The target is a DUF4440 domain-containing protein from Pseudonocardia.

Target sequence: MSAAPRTPVEIDASGTDAEIVAVLTRLAAAWRAADAAAYGAEFTEDATYVVFNGIVLRGRAAIADAHAMLWKGPLAGSRMDPPRTEDLTVRRLRPDVAHVVVEAGGVTLDGQQSGATDRASTVSFVFVHDDDVWRIAAFQNTRRTQ

Starting minibinder sequence: LREQIREVKEKMRKVRERMQKVVDKLAKEKSSDNPDPEKIERLRDRFIKLFDLYVKLYNRSVELKRELARLQ

A model of the two together, with the target as the first chain:
């Protein structure tokens, strides 16, 4: 009953929010499977991906290659969980553009709480709808602690 | 402790800069007319090593910050 200007997080019955959640679910599954091609396929060809430490991966191929490299070494056995509904905010900026924020995003290692990656991350996405599919055009991982 | 935190953060910044250069070189080499597979493998190995170092430095910075907070 708050009159606040912000809309609470809702899953849109029209299906757009469900499609975005489906992308994020597939992204988490690709990470768990260490499937770099499947992970990259959720991004647009020219997507920008800002990693937690500030480096920028440019393009689907670079995004996939970087994750393939990390899953063979420092992130082997890690997983990404799909976002919980209460942690997800979807804002439709245009009919074909959505800005998505996940406030409890991040990666865990092999079922344990890990200090290797920051679990208290806020993650943002810009999704675009093109050719009947939603894909990620921009991604940024921001750690909450400084 | 504050000096140690500054030193770790500066090392993290330098490692991040090196990682960006490696990613850029990988993209350039893989898109070139005649990619060198040995160079690509060396760059991939370097990226992995830099990522490991960054995570170690990050974890150390978190530990130092927690220790500083306990003293205050």

All structures and outcomes here are computed rather than measured, with each effect judged by comparing predicted interfaces.

## Candidate 1

Q: The starting design is the first template, the design to beat. What does F47M, in its second helix, do?

A: Predicted affinity falls. F47 rests against target I55, M69 and L70, whereas the methionine version cannot be placed reliably. A flexible chain probably fills this hydrophobic patch less well than a rigid ring.

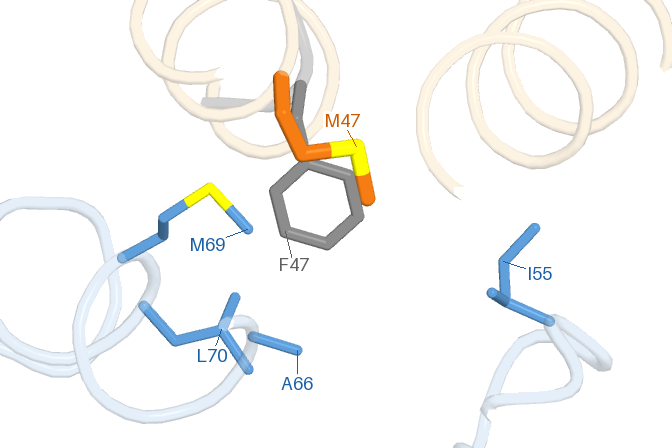
F47M, with the old side chain gray, the new one orange, and target I55, A66, M69 and L70 blue. In every panel, a dashed line is a polar contact in that particular model; the discussion ignores those that don't recur across predictions.

## Candidate 2

Q: How does M19I/V23I/F47R fare?

A: It brings a large predicted loss, with no dependable pose. In the template's first helix, M19 meets target I55 and V23 meets target L57. Burying a charge at binder position 47 is plausibly costly, though any of the substitutions could contribute.

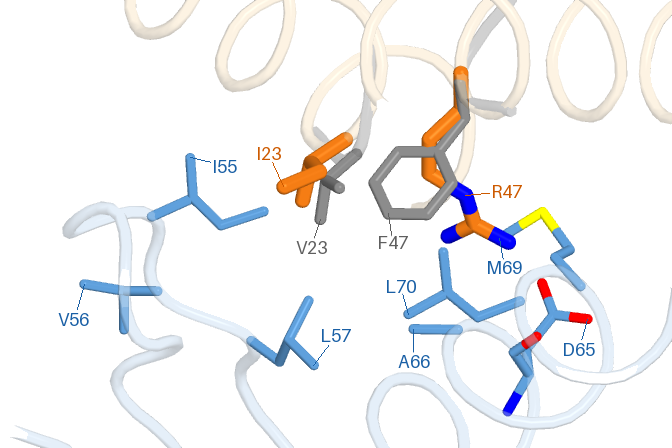
F47R and V23I, laid onto the template's pose, near target I55, L57, M69 and L70.

## Candidate 3

Q: What about F47V?

A: The candidate is less likely to bind, by the model, and its placement is uncertain. Valine is hydrophobic but presumably too short to span target I55, M69 and L70.

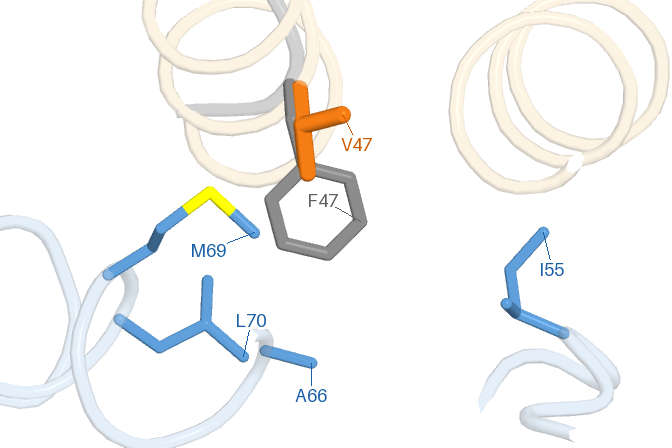
F47V beside target I55, A66, M69 and L70.

## Candidate 4

Q: What follows from Q20N/K30H/F47L?

A: Predicted affinity falls sharply, and no clear pose emerges. Template Q20 hydrogen-bonds to the backbone of target V56, and K30 forms a salt bridge with target D65. Shortening both while removing the F47 ring may weaken several anchors at once.

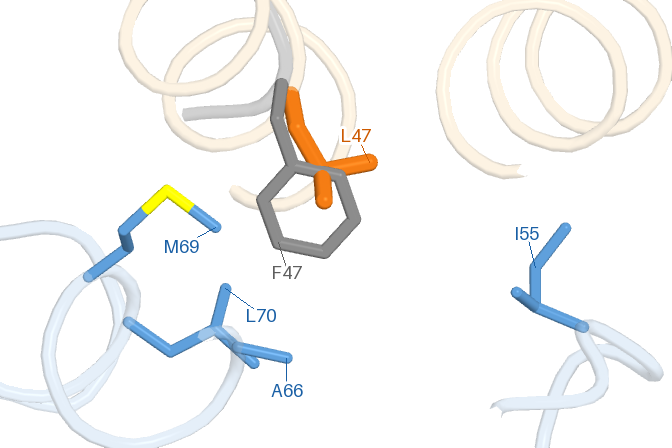
F47L facing target I55, A66, M69 and L70.

## Candidate 5

Q: Does V23L make a difference?

A: Predicted affinity is about level, so the template stays. The pose shifts, and leucine reaches target I55 as well as L57. An added contact need not be an advantage.

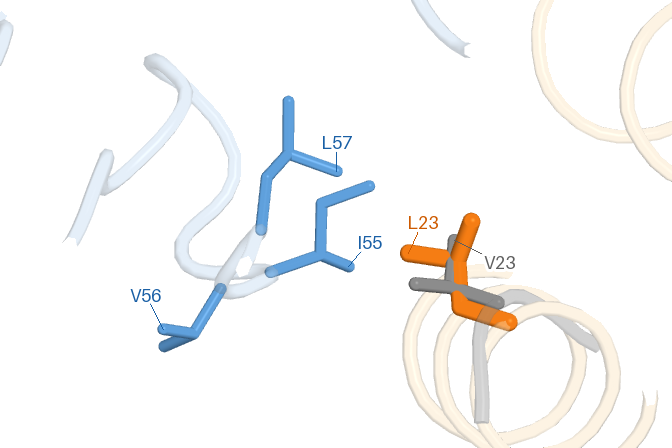
V23L alongside target I55, V56 and L57.

## Candidate 6

Q: What comes of M19V/I48V/V62I?

A: A predicted gain makes this the new template. In a shifted pose, V19 still meets target I55, V48 keeps target M69 but leaves P74, and I62 grazes target D118 and T145, where valine had no steady partner. Binder F51 also picks up target V51. The helices may sit better overall, but no single substitution can take the credit.

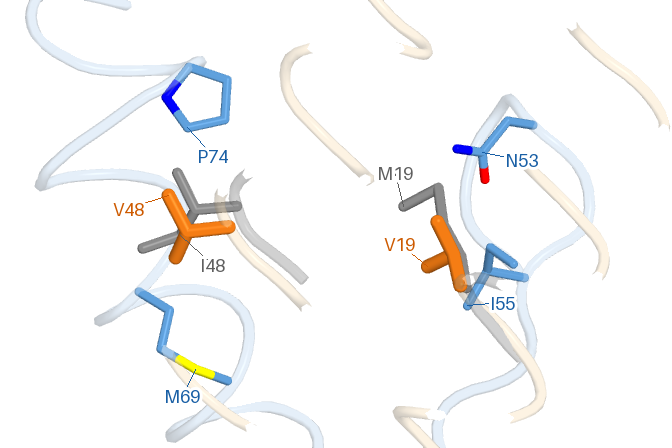
I48V and M19V with target N53, I55, M69 and P74.

## Candidate 7

Q: How does this template respond to V23I?

A: The substitution is predicted to destabilize the complex severely. V23 lies against target L57, while the isoleucine version has no trustworthy pose. Leucine was tolerated on the earlier template, so side-chain shape or the shifted fit may matter more than size, though the contacts do not settle it.

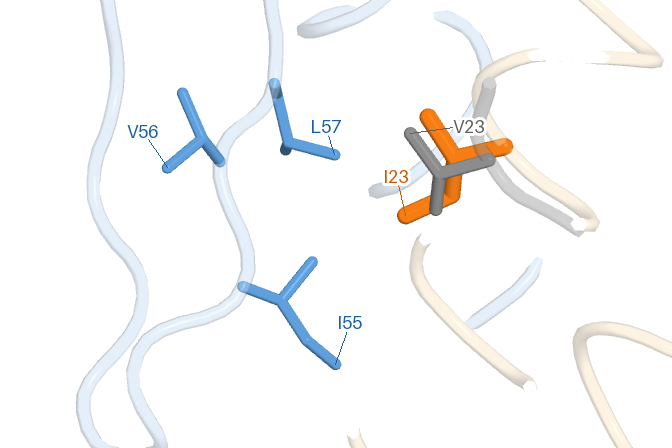
V23I next to target I55, V56 and L57.

## Candidate 8

Q: What is the effect of K30I?

A: Predicted binding hardly changes, and the template keeps K30. Isoleucine still touches target D65 without the salt bridge, and binder R16 loses contact with target N53. The bridge seems dispensable, perhaps because binder R44 also pairs with D65.

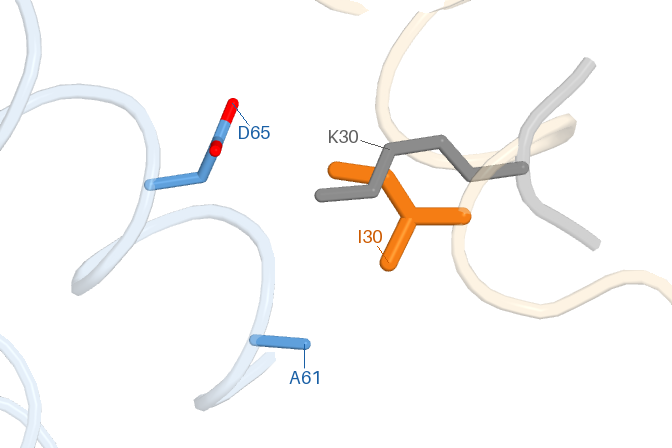
K30I near target A61 and D65.

## Candidate 9

Q: What happens with Y58E, in the second helix?

A: Predicted affinity rises sharply, and E58 enters the template. Tyrosine only brushes target D118, R143 and T145. Glutamate forms salt bridges with target R119 and R143, and both touches and hydrogen-bonds to target Q146. A carboxylate appears to suit these positively charged arginines far better than a neutral ring.

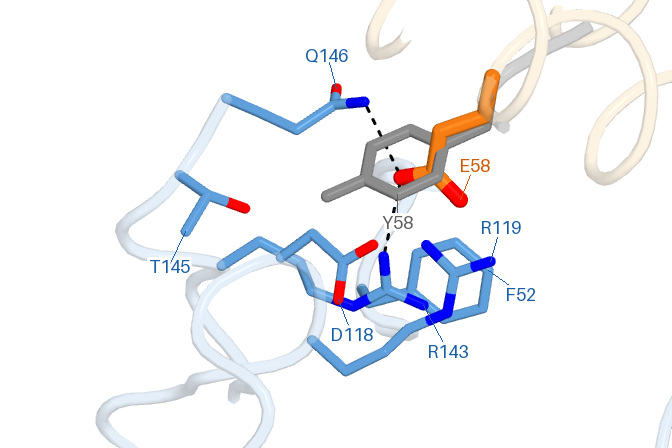
Y58E among target D118, R119, R143, T145 and Q146.

## Candidate 10

Q: Where does V19Q/D52E/E58Y lead?

A: To a large predicted loss. The pose shifts: position 19 moves from target I55 to M69, and position 52, formerly skimming target P74, now meets I55 and hydrogen-bonds to N53. Y58 lands on target A62, away from the arginines. Losing those salt bridges probably matters, and a polar residue at position 19 may add to the cost.

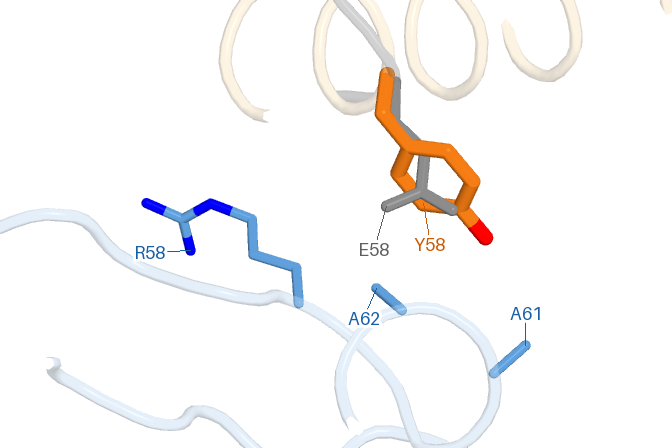
E58Y, with the old binder laid onto the new pose, near target R58, A61 and A62.

## Candidate 11

Q: What does F47W do?

A: This candidate is expected to be a much weaker binder. Tryptophan meets the same target residues as F47 now does, A66, M69 and L70, while binder F51 loses target N53. The larger ring may disturb the fit, but the contacts hardly explain so large a drop.

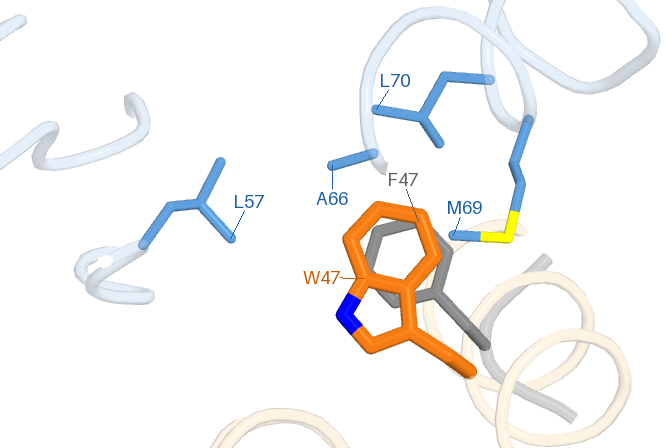
F47W with target L57, A66, M69 and L70.

## Candidate 12

Q: And R16V, in the first helix?

A: Predicted affinity holds roughly steady, leaving the template unchanged. Arginine lies against target G54 and I55, and valine against N53. Meanwhile binder F51 trades target N53 for I55, which may compensate.

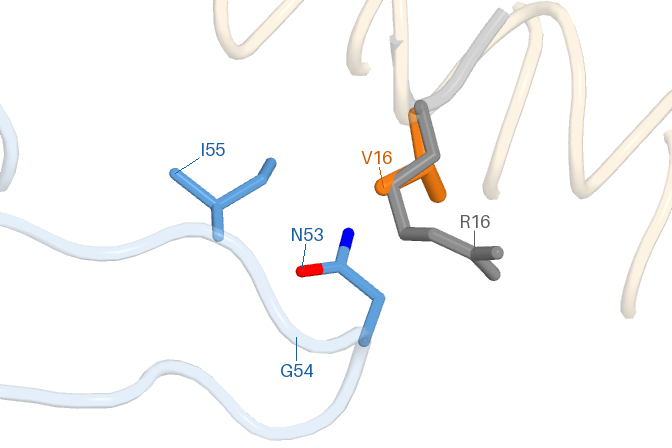
R16V beside target N53, G54 and I55.

## Candidate 13

Q: How does R16L/K30E/F47Y compare with the template?

A: By the model, it is far less likely to bind. L16 touches target N53 and I55, and Y47 keeps phenylalanine's partners, but binder F51 loses target V51 and N53. E30 turns the salt bridge with target D65 into a meeting of like charges. That repulsion and a hydroxyl in the hydrophobic patch are both plausible causes.

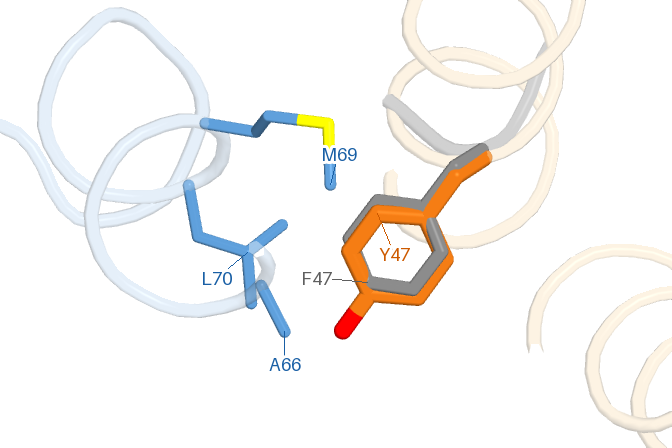
F47Y against target A66, M69 and L70.

## Candidate 14

Q: What results from F51Y, in the second helix?

A: The result is a predicted loss. F51 sits among target V51, F52, N53, L70 and P74; tyrosine keeps the last two and adds I55. Binder Q20 loses target I55, and although binder E58 gains target F52, both it and N59 lose their bonds to target R119. Accommodating the hydroxyl seems to unsettle distant contacts.

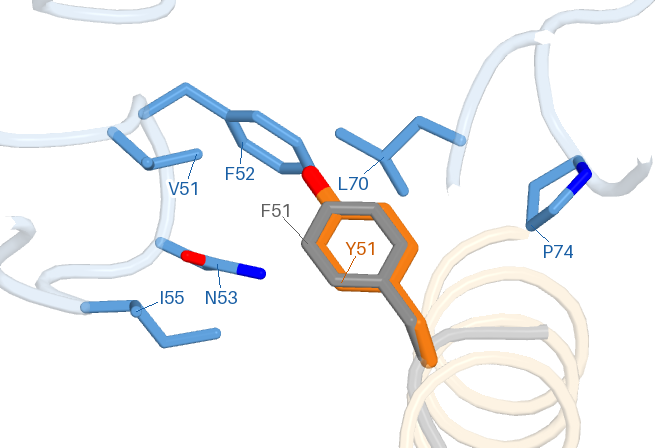
F51Y among target V51, F52, N53, I55, L70 and P74.

## Candidate 15

Q: How does L26N/F47L/Y54A turn out?

A: It is predicted to destabilize the complex greatly. Position 26 gives up target M69 and only grazes D65, L47 retains just target M69, and A54 skims target N53 where tyrosine covered F52 and N53. Binder F51 moves from target V51, F52 and N53 to A66 and M69. Together, the substitutions probably remove too much nonpolar surface.

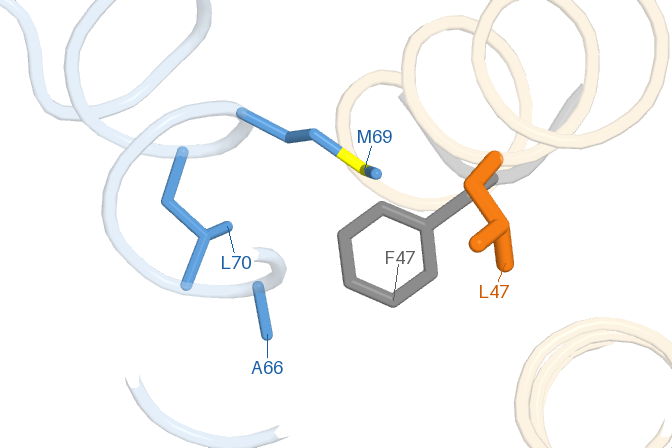
F47L near target A66, M69 and L70.

## Candidate 16

Q: What about R16S/Q20Y/E58L?

A: A much weaker binder is expected. It docks differently, with S16 brushing target M69, Y20 against target M69 and K72 to P74, and L58 on target A62, D65 and A66. The Q20 hydrogen bond and E58 salt bridges are gone, and they may have helped set the orientation.

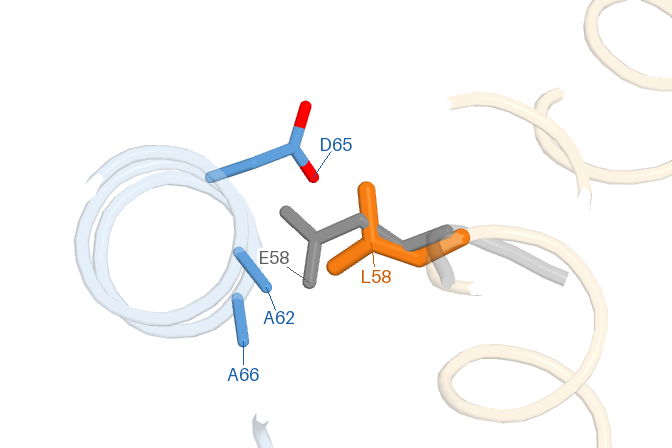
E58L, with the old binder laid onto the new pose, beside target A62, D65 and A66.

## Candidate 17

Q: What does R44K/F47K/Y54F bring?

A: Predicted affinity drops steeply, and the binder has no reliable placement. Template R44 pairs with target D65 and leans on M69. R44K keeps the charge and Y54F keeps the ring, so lysine in the hydrophobic site of F47 is the likeliest cause, though it is not tested alone.

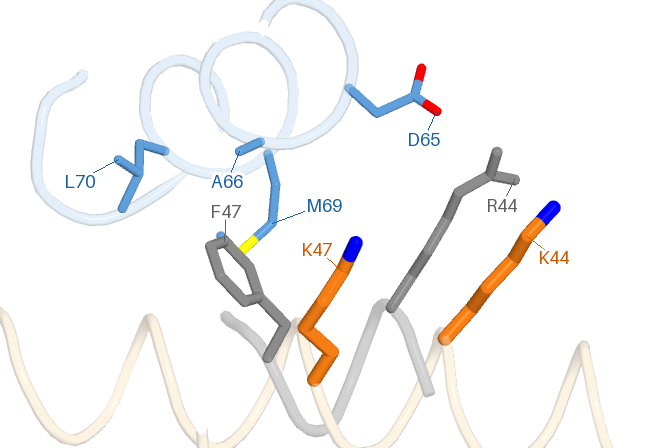
F47K and R44K with target D65, A66, M69 and L70.

## The resulting design

Candidate 9 is the best overall, carrying M19V/I48V/Y58E/V62I for a large predicted gain over the start.

Final sequence: LREQIREVKEKMRKVRERVQKVVDKLAKEKSSDNPDPEKIERLRDRFVKLFDLYVKLENRSIELKRELARLQ

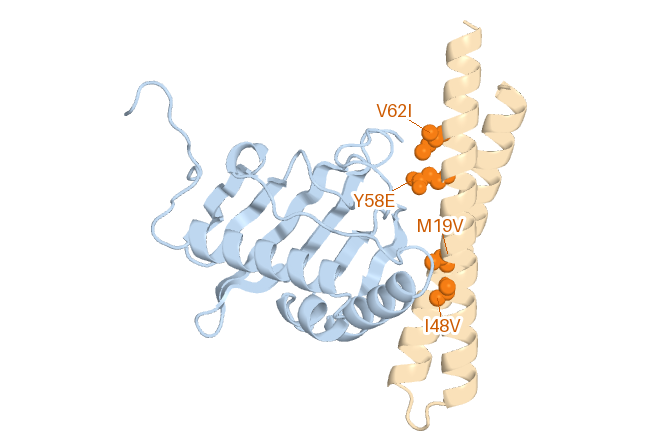
The final complex, with the target pale blue, the binder pale orange and the substituted side chains as orange spheres.

The predictions favor a hydrophobic center with polar anchors around it. Binder position 47 prefers phenylalanine against target A66, M69 and L70: methionine, valine and tryptophan each bring a predicted loss. Position 51 prefers phenylalanine to tyrosine. Around them, binder V19, V23, L26, V48 and Y54 cover target I55, L57, M69, P74 and F52.

The clearest predicted gain comes from glutamate at binder position 58, facing target R119 and R143. Binder Q20, R44, N59 and R66 add polar links to the target's V56 backbone, D65, R119 and D118 respectively, though none is tested alone. Binder positions 16 and 30 look more forgiving.

The predictions argue against resizing F47, adding a hydroxyl to F51 or placing isoleucine at position 23. Less certainly, because the evidence comes from combined substitutions, they also discourage a charge at position 47 and an acidic residue opposite target D65.